Researcher: The target is a DUF5318 domain-containing protein from Frankiaceae, possibly one domain of it: MRPRSVIDYALARRATLADLFAGRISSLDVCDAHPYLLRAARYHGERTTKRCPVCRGGDPLIHVTYAYGDELGESSGRVRTTRELPALASRYSELRIYVVEVCPPCGWNHLVTSYVIGTGEPRAKKQIRRRTADR

The starting design is a 77-residue minibinder: MSEEQQELMRKEFKKMAELFKKYKKKYKKKKKKPDGPDDPDGPPEDPFFSVFIIFWQLMRKNPEFVSDDMKEMMEDL

Modelled complex:
């Protein structure tokens, strides 16, 4: 899998935390994870080795990965595991990936990275040809 | 932020705004049967809410890339 159009949100994250620690914004401004994001983290999230930058609790930050693409149809926008991304990248022509970090105890949340994966080939043509060839 | 990163960010905002419009329109058409987030027996999560979460994250954390049109899109909820 070779990601394209990679955006790293580390600078935005650092700026937000600088504002918080300087007192320009409060924890209420940054610990506002949406209930849907918290549910995604609980049932489909992936634990990391990183600690929450706000509460610094013992629980690790959780990553939630969303995948969007027209070829995904009804499953576009569903949460995916990191392990299934290579298979998706080999099957679909273009998928946009977003990774969000979440601290379930306090509600801290922030984008980590976004990028594009996929083969670059039209899936409809590849899908039709593959089914015919297999039979 | 480098010029390359700024251009990627502008494209990202434009792309996410397009997705938000698309899924918001689809969600409003389905609103005759609301699928609230606390309905444990409801259909699979509507992708509009995932797009909403991501777009909200982008807008909150990168206000210099937010247009007035984008703010109005979010206020129509």
């Amino acid at each position: 899998m070779r990601p394209r159009s990679v955006i790293d949100y580390a600078l935005a994250r650092r700026a937000t935390l600088a504002d918080l620690f300087a007192g320009r914004i409060s924890s209420l401004d940054v610990c506002d994870a949406h209930p849907y994001l918290l549910r995604a983290a609980r049932y489909h999230g992936e634990r990391t080795t990183k600690r929450c930058p706000v509460c610094r609790g013992g629980d690790p930050l959780i990553h939630v990965t969303y995948a969007y693409g027209d070829e995904l149809g009804e499953s576009s926008g569903r949460v995916r595991t990191t392990r299934e991304l290579p298979a998706l990248a080999s099957r679909y022509s273009e998928l946009r990936i977003y990774v969000v970090e979440v601290c379930p105890p306090c509600g801290w949340n922030h984008l980590v990275t976004s990028y594009v994966i996929g083969t670059g080939e039209p899936r409809a043509k590849k899908q039709i040809r593959r089914r015919t060839a297999d039979r | 932020m480098s010029e390359e990163q700024q251009e990627l960010m502008r494209k990202e905002f434009k792309k996410m705004a397009e997705l938000f419009k698309k899924y918001k329109k689809k969600y409003k058409k389905k609103k005759k049967k609301p699928d609230g987030p606390d309905d444990p027996d409801g259909p699979p999560e509507d992708p509009f809410f995932s797009v909403f979460i991501i777009f909200w994250q982008l807008m909150r954390k990168n206000p210099e890339f937010v247009s007035d049109d984008m703010k109005e899109m979010m206020e129509d909820l």

Where do they meet?

Modeller: Every structure here is predicted, and each binding verdict is computed from the modelled interface, not measured. The binder uses two helices and the loop between them. Helix 1 lies along target I7, Y9, R96 and Y98. Helix 2 covers target strand residues Y66, Y68, N109 and L111 and reaches H34, Y36 and L37. Each round starts from the reference, the best design so far.

Researcher: What does L8->Y/W56->H do?

Modeller: L8 in helix 1 rests on target S5 and I7, while W56 in helix 2 grazes D32. Predicted affinity is about the same, so the reference stays. The pose shifts, the tyrosine keeps target I7, and the histidine has no steady partner. Neither original side chain seems essential.

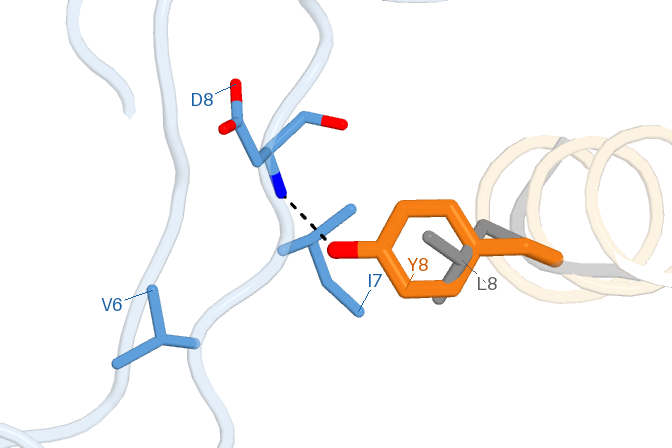
L8->Y near target V6, I7 and D8, with the old binder overlaid on the new pose, the old side chain gray, the new orange and target residues blue. Dashes in these pictures mark polar contacts in a single prediction; the text counts only contacts that most of the models share.

Researcher: And M16->L/I54->G?

Modeller: Both touch target Y98, one from each helix, and I54 also meets Y66. This is expected to be a weaker binder, with no reliable placement. Glycine probably removes packing and loosens helix 2, though the leucine may contribute.

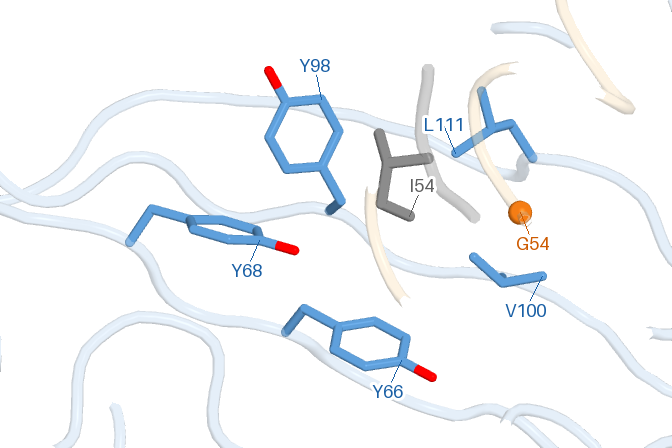
I54->G overlaid on the earlier pose, among target Y66, Y68 and Y98.

Researcher: What about Y23->N/Q57->Y?

Modeller: Y23 in helix 1 hydrogen-bonds to target S76; Q57 in helix 2 bonds to target N109 and lies against L111. Predicted affinity is lower. The pose is uncertain, but disturbing two polar contacts is a plausible cause.

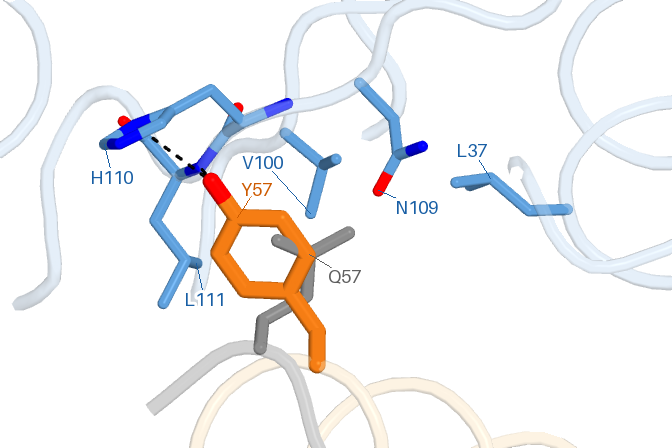
Q57->Y beside target V100, N109 and L111.

Researcher: How does E12->L/R60->Y fare?

Modeller: E12 forms a salt bridge with target R96, hydrogen-bonds to Y98 and touches I7. R60 pairs with target D32 and bonds to the D29 backbone. Predicted affinity is far lower, and no dependable pose emerges. Each helix loses a charge pairing, which likely matters, though their shares cannot be separated.

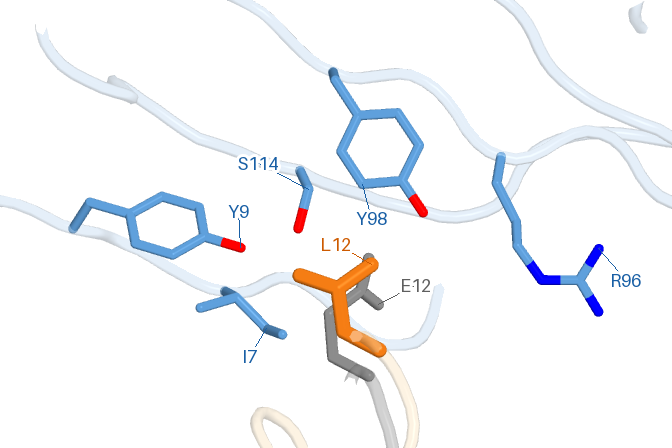
E12->L near target I7, R96 and Y98.

Researcher: What happens with L8->W/S50->I?

Modeller: L8 touches target S5 and I7. S50, early in helix 2, sits on target Y66 and hydrogen-bonds with Y68 and G77. Predicted affinity is essentially unchanged, and neither change is kept. The tryptophan retains target I7, while the isoleucine meets H34, Y36, L37 and Y66 in a shifted pose. Nonpolar packing may offset the lost bonds.

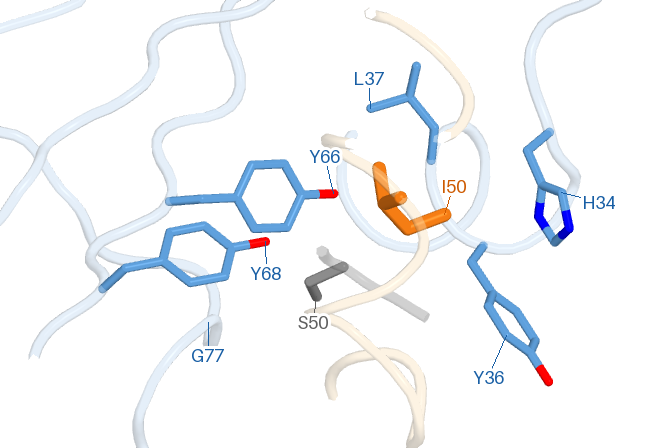
S50->I among target H34, Y36, L37 and Y66.

Researcher: And L8->F/P47->Y?

Modeller: L8 again starts on target S5 and I7; P47, at the start of helix 2, skims target Y68 and S76. The pair is expected to reduce affinity, and its placement is unclear. Other aromatics are tolerated at binder position 8, so suspicion falls on the tyrosine, without proof.

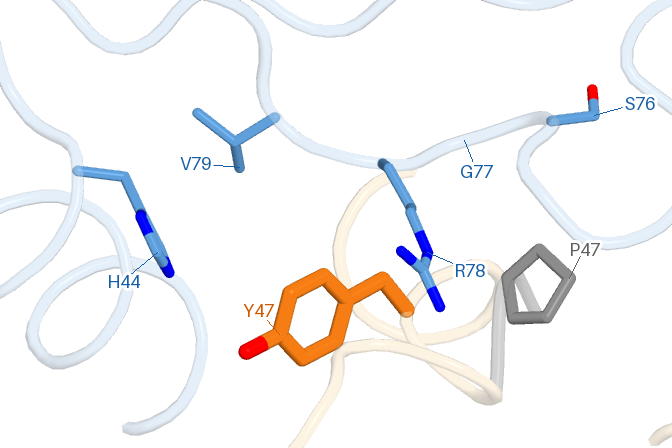
P47->Y overlaid on the earlier pose, near target S76, G77 and R78.

Researcher: What of S50->Y/Q57->Y/R60->K?

Modeller: These helix 2 residues hydrogen-bond to target Y68 and G77, to N109, and to D29, respectively, with R60 also pairing with target D32. A weaker binder is expected. Without a trustworthy pose, I can only suggest that two bulky rings crowd the site and that lysine, despite its charge, cannot reproduce arginine's bonds.

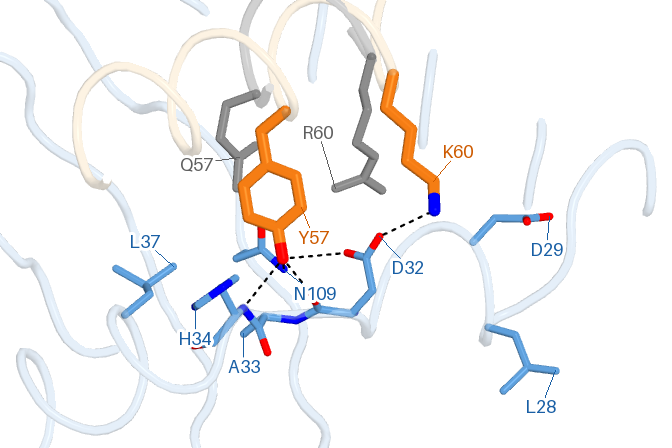
Q57->Y and R60->K near target D29, D32 and N109.

Researcher: How about Y23->P/Q57->E?

Modeller: Y23 bonds to target S76, and Q57 to target N109. Predicted affinity is lower, with the pose unresolved. Proline may disrupt helix 1, and glutamate lacks the hydrogen-bond donor of glutamine's amide. Either could be responsible.

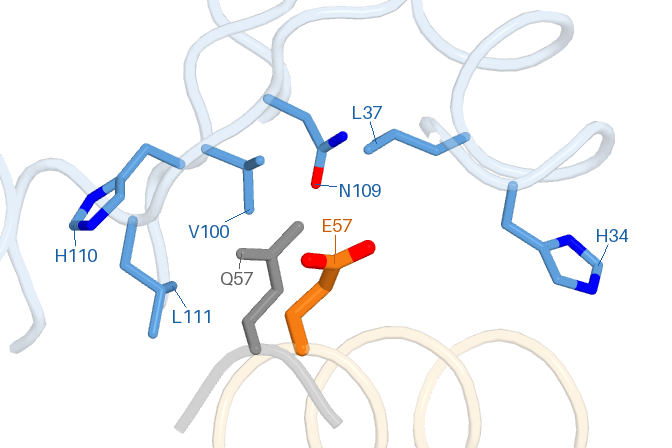
Q57->E beside target N109, H110 and L111.

Researcher: What does M9->R/K61->A do?

Modeller: M9 in helix 1 lies on target I7 and Y9, and K61 in helix 2 on target H110. This is expected to be a far stronger binder and becomes the reference. The arginine keeps methionine's partners, and the alanine meets target Y9. Binder E12 gains hydrogen bonds to target Y9 and S114, and binder Q5 to the V6 backbone, although links to target D70 and S76 disappear. A closer fit around target Y9 may explain the pair's effect.

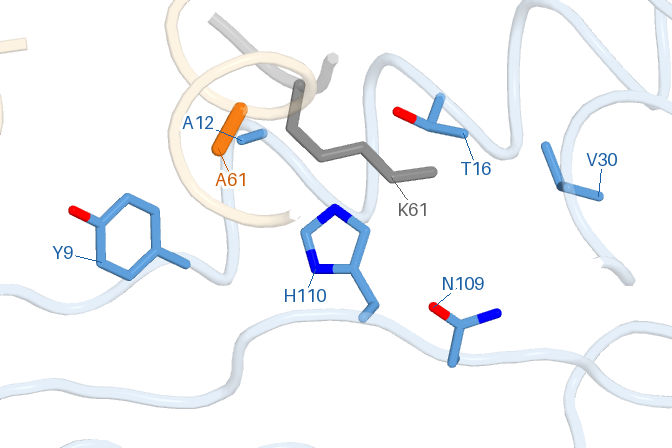
K61->A near target Y9, N109 and H110.

Researcher: And D39->N/L58->Y?

Modeller: Loop residue D39 brushes target R39, while L58 in helix 2 sits against target Y98 and L111. The changes are expected to reduce affinity. The asparagine remains peripheral. The tyrosine adds target Y9 and a bond to S114, but binder R9 and E12 lose contacts with target Y9, suggesting that the ring displaces its neighbours.

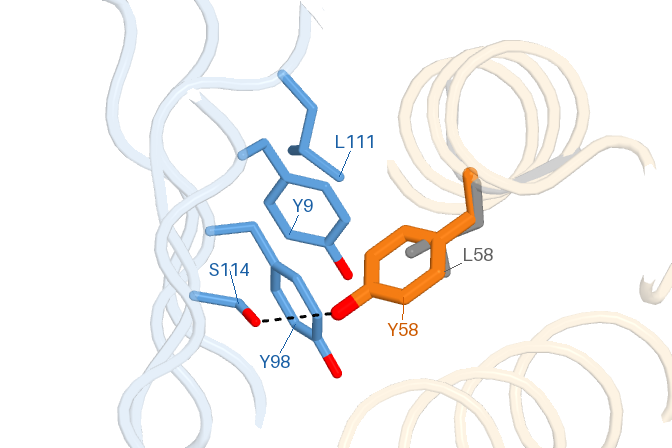
L58->Y among target Y9, Y98, L111 and S114.

Researcher: What comes of Q5->E/E12->D/V51->S?

Modeller: Q5 bonds to the target V6 backbone; E12 engages target I7, Y9, R96, Y98 and S114; V51 in helix 2 touches target Y68. Predicted affinity is higher, and all three carry forward. The glutamate only grazes target D8, the aspartate keeps I7, R96 and Y98, and the serine preserves a backbone bond to Y68. Since these positions lose contacts, the benefit may arise elsewhere: binder Y23 now engages target Y68 and S76, and binder K30 pairs with E74.

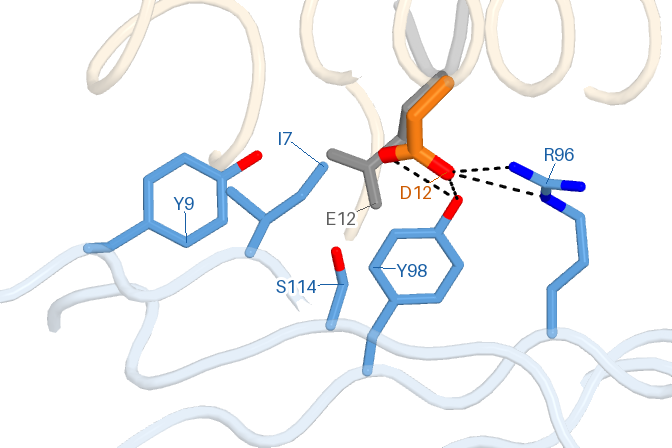
E12->D near target I7, R96 and Y98.

Researcher: What about D41->N/N62->S?

Modeller: Both lie in loops, D41 making a backbone bond to target R39 and N62 skimming target Y9. Predicted affinity holds level, so the reference stands. The new asparagine loses that bond and the serine stays marginal, suggesting that these contacts contribute little.

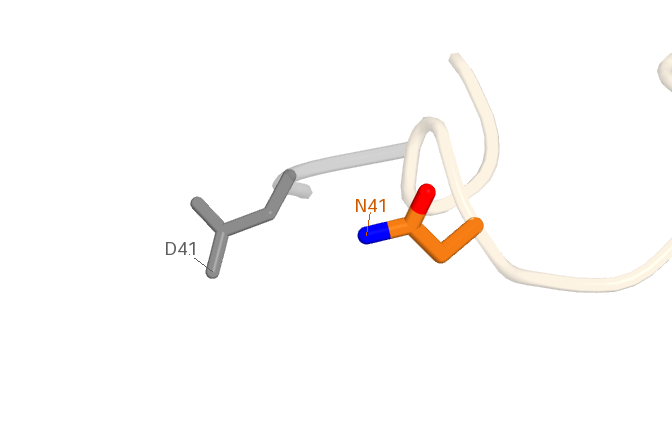
D41->N with the old binder overlaid on the new pose and no target residue close enough to draw.

Researcher: How does I54->W/L58->I fare?

Modeller: I54 nestles among target Y66, Y68 and Y98, and L58 against target Y98 and L111. A far weaker binder is expected. The new isoleucine keeps both partners, but the tryptophan loses target Y66, and binder D12 slips off target I7. The indole is probably too large for this tyrosine cluster.

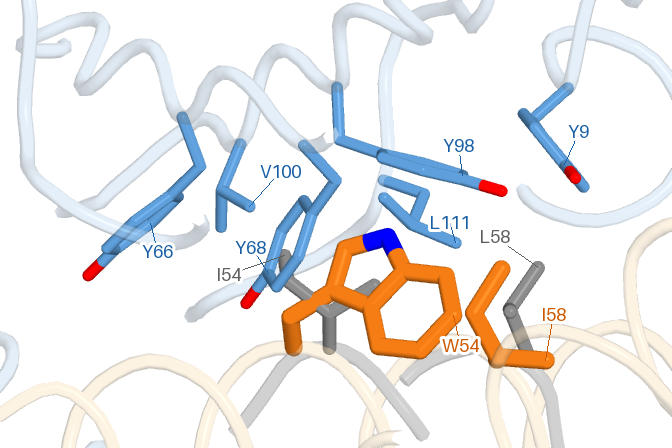
I54->W/L58->I among target Y66, Y68, Y98 and L111.

Researcher: And K15->R/I54->W?

Modeller: K15 in helix 1 leans on target R96, and I54 on the same tyrosines. Predicted affinity is again far lower. The arginine puts positive charge near target R96, while the tryptophan loses Y68. As the shared change, tryptophan is the likeliest cause in both rounds, though repulsion may add to it here.

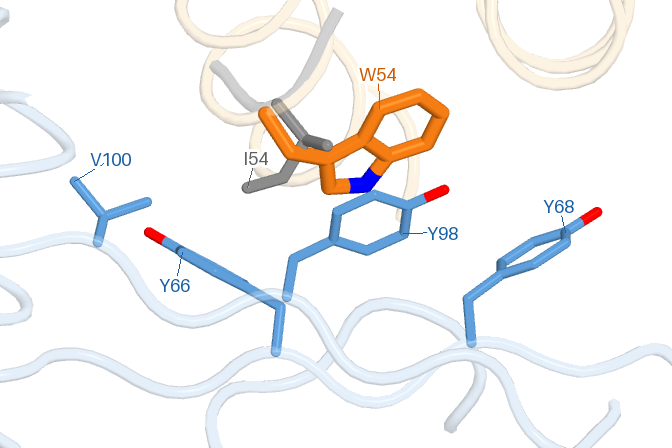
I54->W beside target Y66, Y68, Y98 and V100.

Researcher: What happens with E45->R/F52->M?

Modeller: E45 in the loop grazes target E74, and F52 in helix 2 rests on target H34. The pair is expected to enhance affinity and joins the reference. The methionine keeps target H34, the arginine lies against R78 despite their like charges, and binder S51 gains packing with target Y68. The fit may be subtly better, but the contacts give no clear explanation.

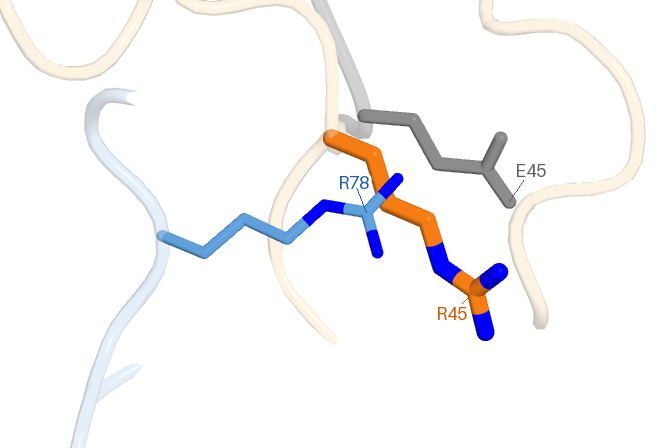
E45->R beside target R78.

Researcher: What of Y23->I/Q57->T?

Modeller: Y23 engages target Y68 and S76. Q57 touches target V100 and L111 and bonds to N109 and the L111 backbone. Predicted affinity is lower. The isoleucine finds no lasting partner and the threonine keeps only packing with target L111, so both seem too short to replace the originals.

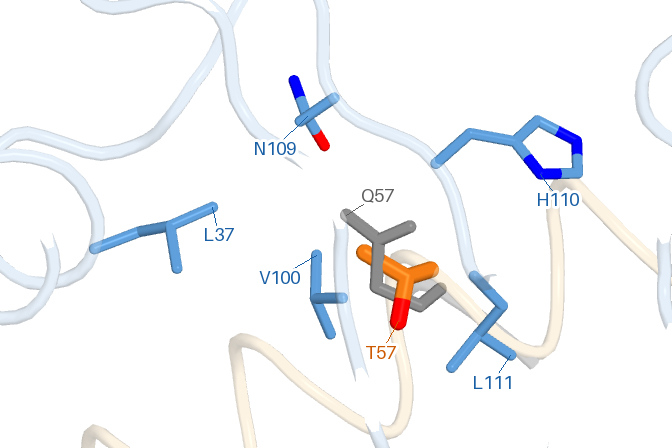
Q57->T near target V100, N109 and L111.

Researcher: And F13->L/P47->Q?

Modeller: F13 in helix 1 has no steady target contact, while P47 now rests on target S76. Expected affinity is similar, and neither is kept. The leucine stays out of contact, and the glutamine bonds to the backbone of target G73, E74 and S76. Helix 1 loses contacts with target I7, D8 and R96, perhaps cancelling that gain.

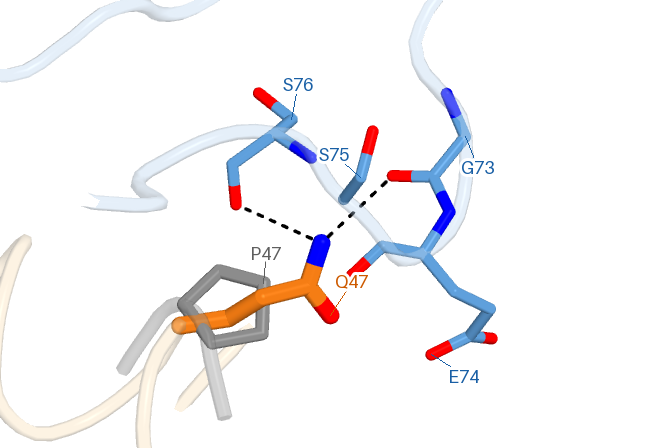
P47->Q alongside target G73, E74, S75 and S76.

Researcher: How about S51->V/I53->L?

Modeller: S51 contacts target Y68, and I53 spans target H34, Y36 and L37. This is expected to be a weaker binder. The valine keeps target Y68, but the leucine loses Y36, and binder K22 and Y23 lose their partners. Isoleucine's shape may suit that patch better, and serine may leave room for binder Y23; neither effect is isolated.

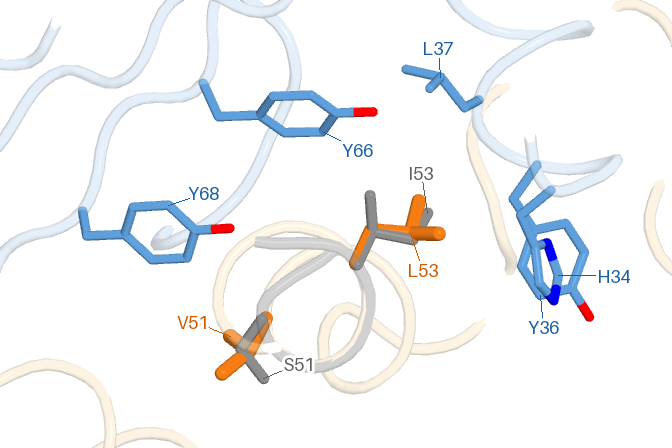
S51->V/I53->L near target H34, Y36, L37 and Y68.

Researcher: What does K15->F/S50->I/M52->L do?

Modeller: K15 touches target R96, and M52 target H34. S50 sits on target Y66 and bonds to Y68 and G77. Together the changes are expected to reduce affinity greatly. The phenylalanine adds target Y68, which binder Y23 loses; the isoleucine forfeits the hydroxyl's bonds; and the leucine scarcely reaches target H34. Since S50->I is tolerated earlier in a shifted pose, the damage probably depends on context or on its companions.

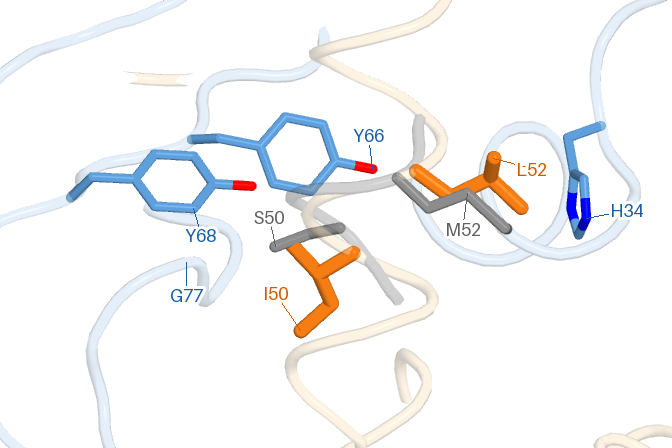
S50->I and M52->L near target H34, Y66, Y68 and G77.

Researcher: Which design is best overall?

Modeller: The one carrying Q5->E/M9->R/E12->D/E45->R/V51->S/F52->M/K61->A. Its interface is confidently predicted, and it is expected to be a far stronger binder than the start: MSEEEQELRRKDFKKMAELFKKYKKKYKKKKKKPDGPDDPDGPPRDPFFSSMIIFWQLMRANPEFVSDDMKEMMEDL

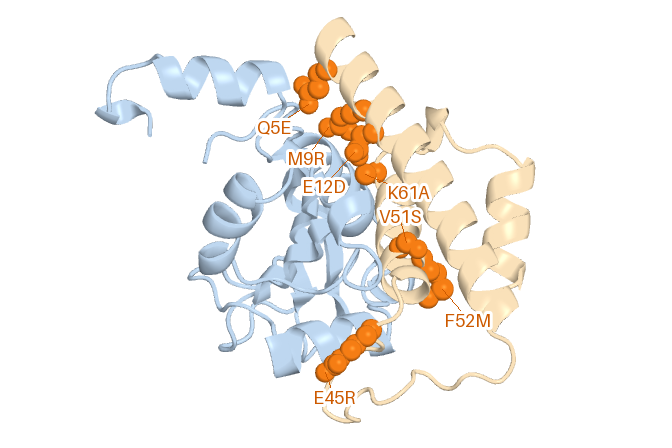
The whole final complex, with the target pale blue, the binder pale orange and side chains that differ from the start as orange spheres.

Researcher: So what does this target want from a binder?

Modeller: The changes come in groups, so single-position preferences are inferences. On helix 2, the predictions favor medium-sized aliphatic side chains: I53 on target H34, Y36 and L37, I54 among target Y66, Y68 and Y98, and L58 on target Y98 and L111. Around that core they favor matched polar groups: an acid at binder position 12 for target R96 and Y98, glutamine at 57 for N109 and the L111 backbone, arginine at 60 for D29 and D32, and tyrosine at 23 for Y68 and S76. The best-predicted combination also has small residues at binder positions 50, 51 and 61, arginines at 9 and 45, and methionine at 52.

Binder positions 8, 13, 41, 56 and 62 appear more tolerant. The predictions argue against glycine or tryptophan at 54, tyrosine at 58, replacing the glutamine at 57, and removing the charges at 12 and 60 together. They also suggest judging any new contact by what it displaces elsewhere.